# Designing a minibinder against a bacterial tautomerase

The binder covers a surface of a bacterial tautomerase made up of the N-terminal strand, the neighboring helix, a long loop rich in basic residues and prolines, and a patch from later in the chain. The 65-residue minibinder pairs its third strand with the target's N-terminal strand, while its later strands and loops reach the surroundings.

Target sequence: MPIIECTLIKGYDNESRKLLSERITDVACATTGADPELVIVTIKEVDGDNYMRGRKNRNPAPPPKHPENIVREFLSNMEERNLDAASSFLSDDFVMTFPGGNSFTSLEELVEWSKTRYQKVSKTFDGFDTSLKNGSAVVTCFGTLNGTWLDGVNFSGIRFIDRFVTKGSQIISQQVWNDLAESKNGF

Starting binder sequence: NNIETLPVTVNIRGVSATARYNRRTDILRIRITILISEDDEDDPDYATVTVLFKGKEMILPLYLR

A model of the two together, with the target as the first chain:
Amino acid sequence: MPIIECTLIKGYDNESRKLLSERITDVACATTGADPELVIVTIKEVDGDNYMRGRKNRNPAPPPKHPENIVREFLSNMEERNLDAASSFLSDDFVMTFPGGNSFTSLEELVEWSKTRYQKVSKTFDGFDTSLKNGSAVVTCFGTLNGTWLDGVNFSGIRFIDRFVTKGSQIISQQVWNDLAESKNGF
Amino acid sequence: NNIETLPVTVNIRGVSATARYNRRTDILRIRITILISEDDEDDPDYATVTVLFKGKEMILPLYLR
Repeated sequence: MPIIECTLIKGYDNESRKLLSERITDVACATTGADPELVIVTIKEVDGDNYMRGRKNRNPAPPPKHPENIVREFLSNMEERNLDAASSFLSDDFVMTFPGGNSFTSLEELVEWSKTRYQKVSKTFDGFDTSLKNGSAVVTCFGTLNGTWLDGVNFSGIRFIDRFVTKGSQIISQQVWNDLAESKNGF
Repeated sequence: NNIETLPVTVNIRGVSATARYNRRTDILRIRITILISEDDEDDPDYATVTVLFKGKEMILPLYLR
């Protein structure tokens, strides 16, 4: 029976506290095999006026943006070719790796490379999985591609999976796998 | 007698945790203090607590920082 007791500085909103409790519950269940009905999470808040460290009362740090939302916004801007907005999500040392071992360090390189492959591509997402690892986050998303080949023929249902690593609320890497080559050959 | 203190690792200043397992009652009790201040300028984006329990890493994602 896992019992997790959290003490916070007062100032987080209800959604942040609920997410904290849900994520702790999920990990406790996955790690221990406990029935969710037997996992207890409690939150105790300490008023900032009742908490002192280094002779100073403290306010809580704002919660970071969720890694999944960072990835969703980046991919949305990429689909719309809003490259300046998309670039704002990238670290200075960002690297992307596409099928065939093609690597790019700028969004312009990717867009130029893609012009030889298709006219347009869009993603339909079947799911997102997020994990935390060594103070960074790994976001994996998967689903299907749809769009238009260079000859104007439409395509759909082509499987994809992308793996992102985020750190500092920025994307530091992207890896891409898909079945575009297989579908093109069956064209 | 029946209470074991479990190894705990935290990745950020302002977070502390203890974990104890009672073998008689099968109660795993984890106490987490998340007192991360906006005045602290440190440095993983996401706080985590890792508890070693029965040879497995329980990595609690706090999503607070």

All structures and effects on binding here are computed, not measured. Each candidate is built on the template, the best design so far, which is initially the starting binder. Substitutions are always in the binder, and target residues are identified as such.

## 1. Glu38Gln/Asp40Thr

What happens when two acidic loop residues become neutral?

Result: Glu38Gln/Asp40Thr leaves predicted binding about the same, and the template stays. Position 38 loses its hydrogen bonds to target Asn59, and position 40 its salt bridge to target Arg53. Binder Asp39 switches from target Lys56 to Arg53, which may compensate.

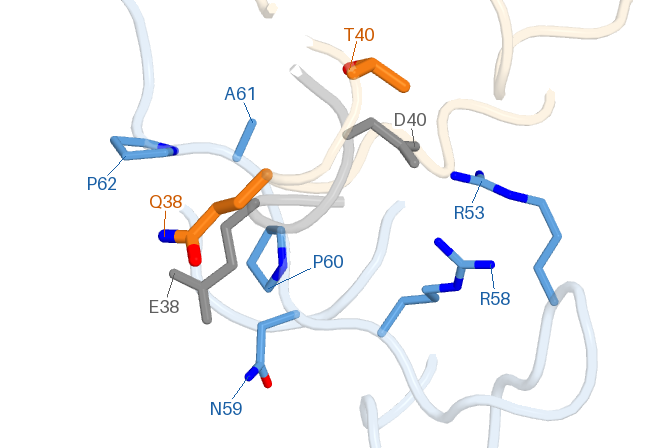
Glu38Gln/Asp40Thr, with old side chains in gray, new ones in orange, and target residues including Arg53, Arg58 and Asn59 in blue. In every panel, a dashed line is a polar contact in that particular model; the text counts only contacts that most of the models share.

## 2. Leu35Asp/Tyr46Phe

What if one loop gains an acid and an aromatic ring loses its hydroxyl?

Result: Leu35Asp/Tyr46Phe is predicted to strengthen binding and becomes the template. Leu35 rested against target Leu8, Ile9 and Tyr51. Asp35 keeps the latter two, hydrogen-bonds to the tyrosine and forms a salt bridge with target Arg53, so an acid plausibly suits this basic neighborhood. Phe46 gives up the hydrogen bond to the backbone of target Lys65 and lies against target Leu132 and Gly135. Neither substitution can be credited alone.

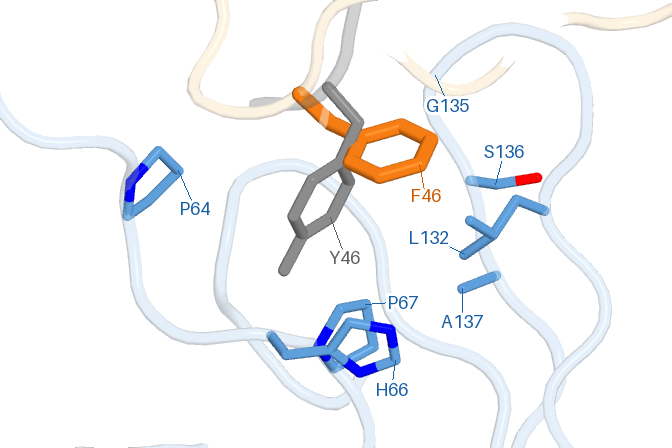
Tyr46Phe beside target Pro64, Pro67, Leu132 and Gly135.

## 3. Leu28Glu/Asp45Gln

How does a charge in the pairing strand fare alongside a neutralized loop residue?

Result: Leu28Glu/Asp45Gln is computed to be strongly unfavorable and is dropped. Leu28 made backbone hydrogen bonds with target Met1 and Ile3, whereas Glu28 only grazes the latter, and the binder shifts position. Gln45 loses the contact with target Gly168. Disrupted strand pairing is a likely cause, though the substitutions are not separated.

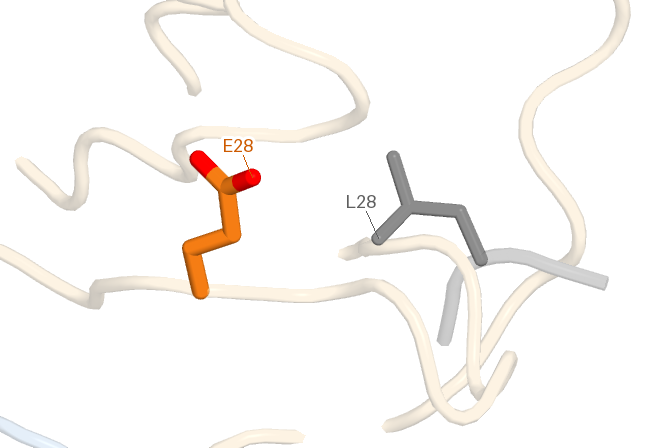
Leu28Glu, with the old binder overlaid on the new pose and no target residue near enough to draw.

## 4. Asp35Phe/Ile59Gln/Tyr63Ser

What follows from adding a ring at 35, an amide at 59 and a small side chain at 63?

Result: Asp35Phe/Ile59Gln/Tyr63Ser is computed to be roughly neutral and is not kept. Phe35 trades polar bonds to target Tyr51 and Arg53 for wider nonpolar contact, including target Leu8 and Val46. Gln59 leaves target Lys133, and Ser63 touches target Leu19 in place of Arg23 and the Pro64 to His66 stretch. Gains and losses may cancel.

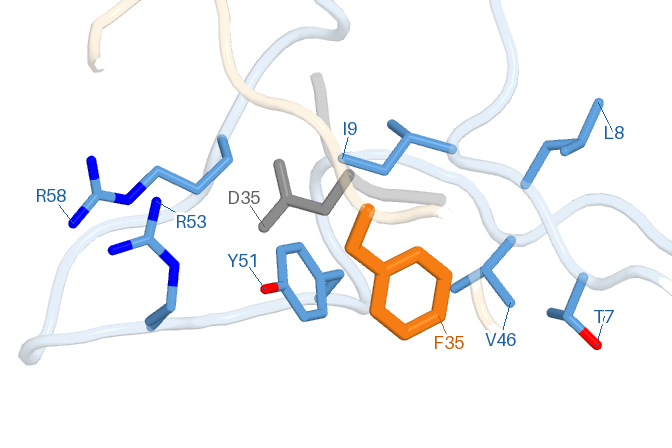
Asp35Phe among target Leu8, Ile9, Val46, Tyr51 and Arg53.

## 5. Arg31Ser/Ile59Val

What does shortening two strand side chains do?

Result: Arg31Ser/Ile59Val makes little difference to predicted binding, so the template stands. Position 31 loses its salt bridge with target Glu5, and position 59 its contact with target Lys133. Neither interaction appears essential.

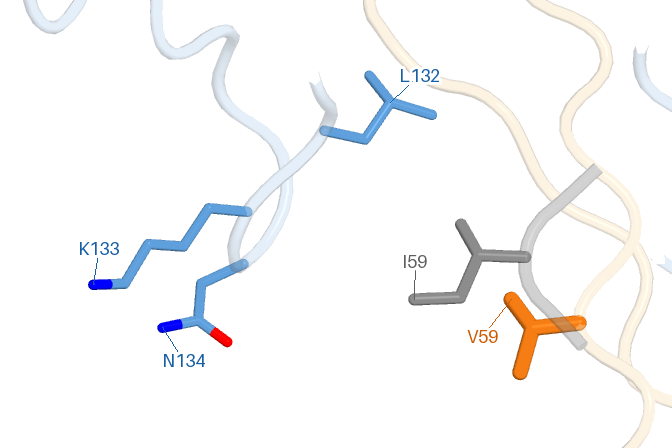
Ile59Val near target Leu132, Lys133 and Asn134.

## 6. Arg13Ile/Ile59Leu/Leu64Phe

How does a ring at 64 fare with aliphatic replacements at 13 and 59?

Result: Arg13Ile/Ile59Leu/Leu64Phe has no clear computed effect and is set aside. Position 13 remains at the fringe of target Arg53, and position 59 moves from target Lys133 to Leu132. Phe64 retains leucine's contacts with target Tyr12, Ser16 and Leu20, while exchanging target Leu8 for Pro63 and Pro64. Either large hydrophobic side chain seems to fit.

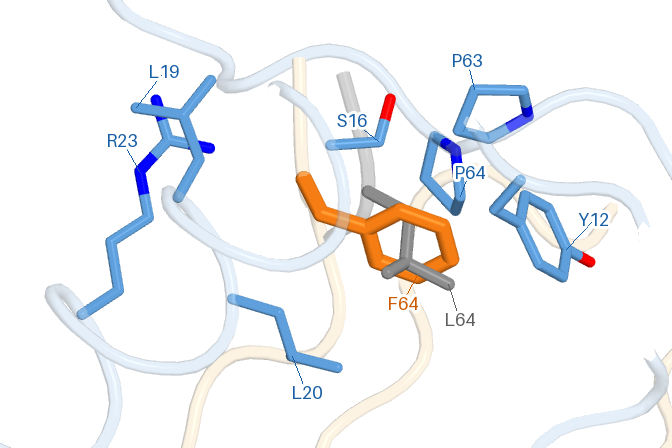
Leu64Phe among target Tyr12, Ser16, Leu20, Pro63 and Pro64.

## 7. Lys56Tyr/Met58Asn

What if the fifth strand presents tyrosine and asparagine near the target helix?

Result: Lys56Tyr/Met58Asn is predicted to weaken binding and is discarded. Met58 lay against target Ala28 and Thr31; Asn58 hydrogen-bonds to the threonine but no longer reaches the alanine. Position 56 has little contact in either form, so lost nonpolar coverage at 58 is the likelier explanation.

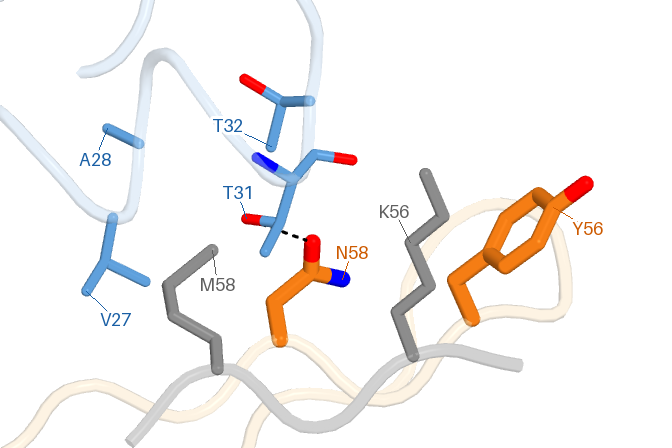
Lys56Tyr/Met58Asn beside target Val27, Ala28, Thr31 and Thr32.

## 8. Ile36Asp

How does another acid fare beside the target's basic loop?

Result: Ile36Asp leaves computed binding essentially level and is not adopted. A backbone hydrogen bond to target Ala61 gives way to bonds with target Asn59, while binder Glu38 loses its own bond to that residue. The loop seems simply to exchange partners.

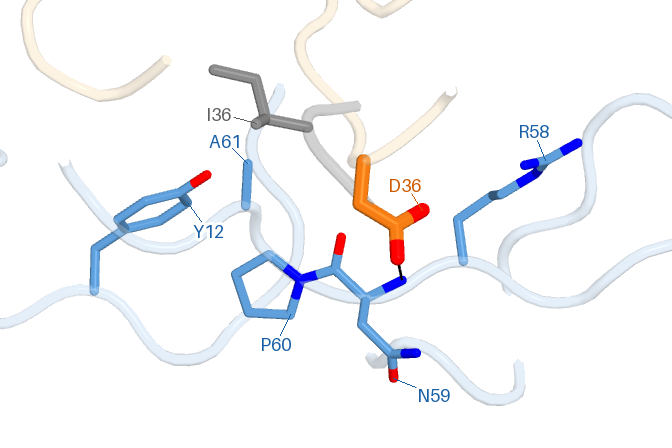
Ile36Asp near target Arg58, Asn59 and Ala61.

## 9. Ile34Trp/Leu60Ile

What happens when one hydrophobic strand residue grows and another changes its branching?

Result: Ile34Trp/Leu60Ile is predicted to bind about as well as the template, which stays. Trp34 preserves the backbone bond to target Thr7 but contacts target Pro64 instead of Cys6 and Leu8. Ile60 keeps target Ile24 and loses Val27. The retained strand pairing may explain the tolerance.

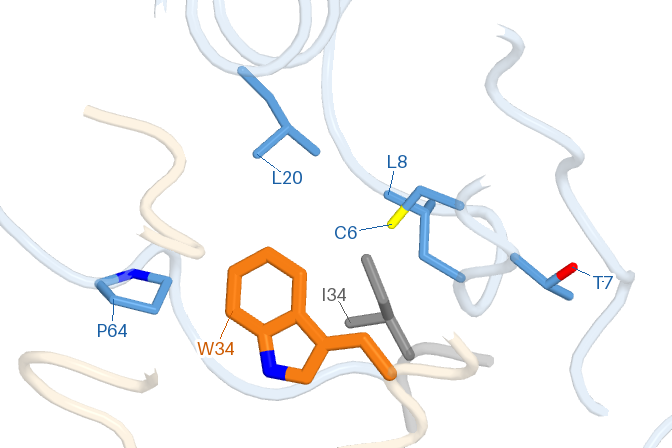
Ile34Trp with target Cys6, Thr7, Leu8 and Pro64.

## 10. Ile30Asn/Ser37Glu/Leu60Val

What comes of a polar residue at 30, an acid at 37 and a shorter side chain at 60?

Result: Ile30Asn/Ser37Glu/Leu60Val is predicted to weaken binding greatly and is rejected. Glu37 gains a salt bridge to target Lys56, but binder Asp40 loses its bridges to target Arg53 and Arg58. Val60 no longer reaches target Val27. Asn30 keeps its backbone bonds, yet places a polar amide against target Ile4, which may be costly. Any of these changes could contribute.

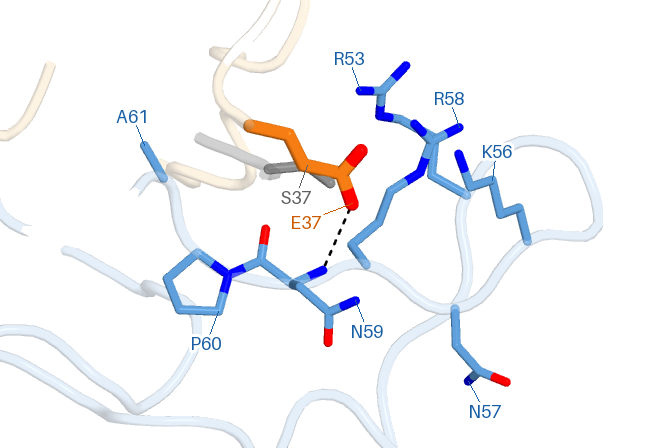
Ser37Glu beside target Arg53, Lys56, Arg58 and Asn59.

## 11. Ile27Thr/Ala47Ile/Phe53Tyr

What if positions 27 and 53 gain hydroxyls while 47 grows?

Result: Ile27Thr/Ala47Ile/Phe53Tyr is computed to be favorable, and all three enter the template. Ala47 had no stable contact, whereas Ile47 reaches target Pro64. Thr27 and Tyr53 maintain their predecessors' contacts with target Ile3 and Thr32, respectively. The added nonpolar contact at 47 is a plausible source of the gain, but it is not tested alone.

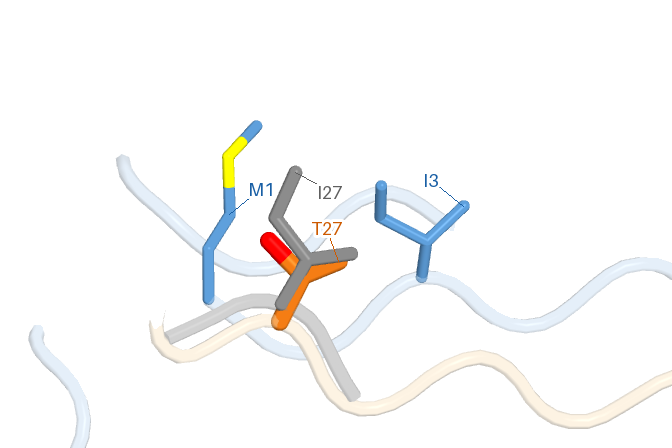
Ile27Thr next to target Met1 and Ile3.

## 12. Ser37Asp

What does a short acid at 37 do by itself?

Result: Ser37Asp is about neutral for predicted binding and is not carried forward. Asp37 still touches target Arg58 and adds a hydrogen bond to the backbone of target Asn59. Binder Asp40 loses its salt bridge to target Arg53, perhaps offsetting that addition.

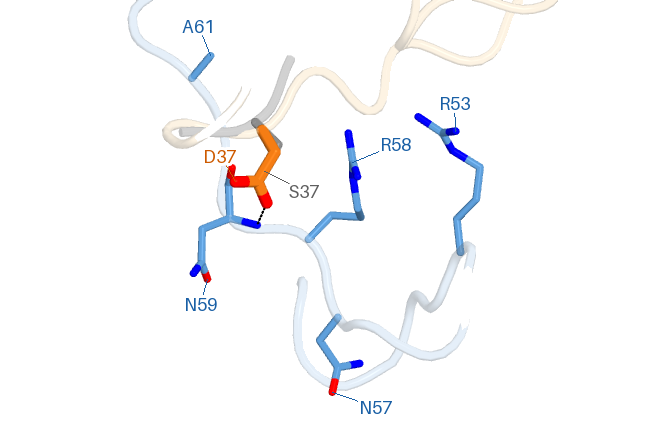
Ser37Asp near target Arg53, Arg58 and Asn59.

## 13. Phe46Leu

How does an aliphatic side chain compare with the ring at 46?

Result: Phe46Leu is predicted to strengthen binding and joins the template. Phe46 touched target Lys133, Asn134 and Gly135; Leu46 settles against target Leu132, Lys133, Gly135 and Ser136. Neighboring binder Asp45 gains a backbone hydrogen bond with target Gly168. Leucine may fit this patch better than a flat ring, letting the loop sit more snugly.

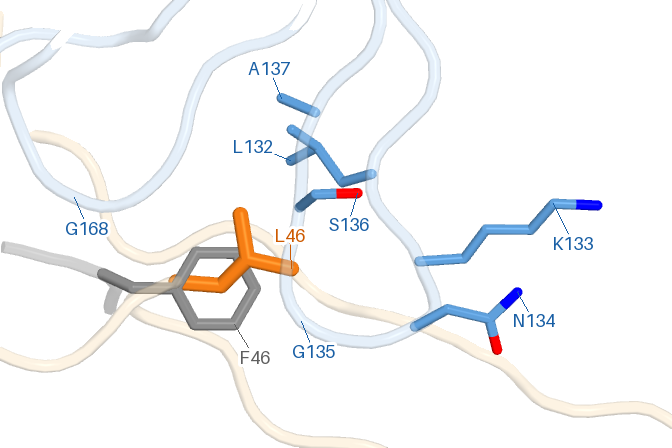
Phe46Leu with target Leu132 through Ala137 and Gly168.

## 14. Met58Gly

What happens when position 58 has no side chain?

Result: Met58Gly is computed to be unfavorable, so methionine stays. Its contacts with target Ala28 and Thr31 dwindle to a faint brush against the helix. Together with candidate 7, this suggests that nonpolar reach matters here, although glycine may also loosen the binder strand.

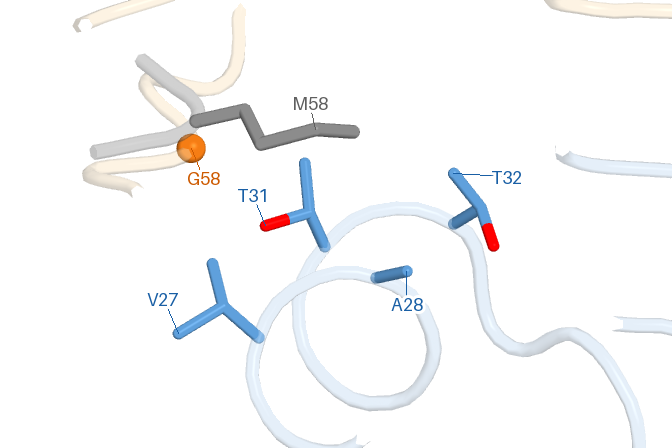
Met58Gly opposite target Val27, Ala28, Thr31 and Thr32.

## 15. Asp35Trp/Asp45Tyr

What if aromatic residues replace two loop aspartates?

Result: Asp35Trp/Asp45Tyr is predicted to weaken binding sharply and is dropped. Trp35 loses the polar bonds to target Tyr51 and Arg53, and Tyr45 loses the backbone bond to target Gly168, though both find new neighbors. Phe35 touched the same residues as Trp35 in the roughly neutral candidate 4, so losing the acid at 35 may not be the whole explanation. Tryptophan's bulk or the change at 45 could matter.

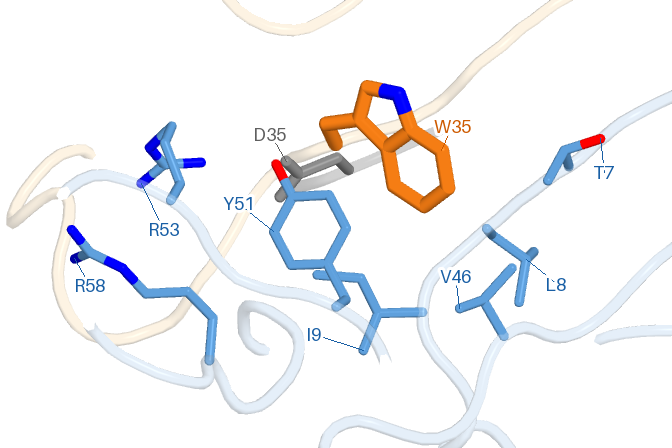
Asp35Trp among target Leu8, Ile9, Val46, Tyr51 and Arg53.

## 16. Leu64Ala

What does trimming position 64 to a methyl group do?

Result: Leu64Ala is computed to be highly unfavorable, and the template keeps leucine. Leu64 nestled among target Tyr12, Ser16, Leu20 and Pro63, whereas Ala64 only skims target Pro64. Binder Ile34, Ser37 and Glu38 also lose contacts, suggesting that a large side chain here steadies the wider interface.

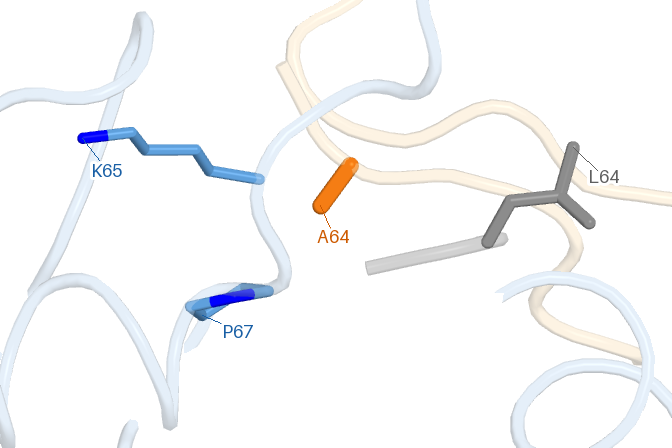
Leu64Ala near target Lys65 and Pro67, with the old binder overlaid on the new pose.

## What this target wants from a binder

The best design is candidate 13, which carries Ile27Thr/Leu35Asp/Tyr46Leu/Ala47Ile/Phe53Tyr and is predicted to bind far more strongly than the starting binder.

Final binder sequence: NNIETLPVTVNIRGVSATARYNRRTDTLRIRITIDISEDDEDDPDLITVTVLYKGKEMILPLYLR

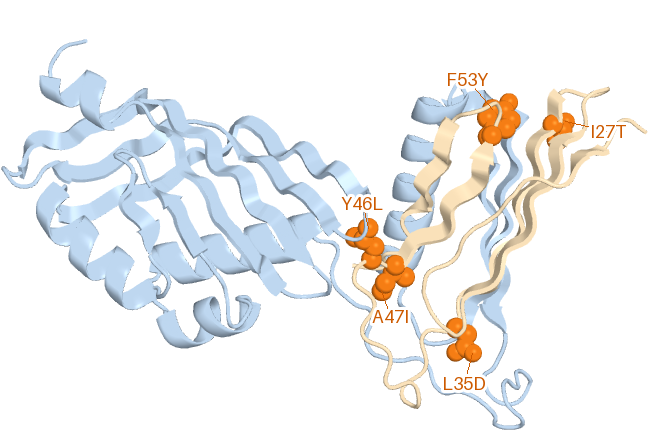
The final complex, with the target in pale blue, the binder in pale orange and side chains that differ from the start as orange spheres.

The predictions favor a binder strand, spanning positions 26 to 34, whose backbone pairs with target Met1, Ile3, Glu5 and Thr7, with hydrophobic residues retained at binder positions 28 and 30. Around it, single substitutions give the clearest preferences: a large hydrophobic side chain at 64, a long nonpolar one at 58, and leucine over phenylalanine at 46. Combined substitutions lend less certain support to aspartate at 35, facing target Tyr51 and Arg53, and isoleucine at 47, against target Pro64.

The predictions disfavor stripping the side chains at 58 or 64. They also disfavor the combinations that put polar residues at 28 or 30 or replace binder Asp45. Extra acids at 36 or 37 bring no computed gain despite the basic target loop nearby, apparently because new polar bonds there tend to displace existing ones.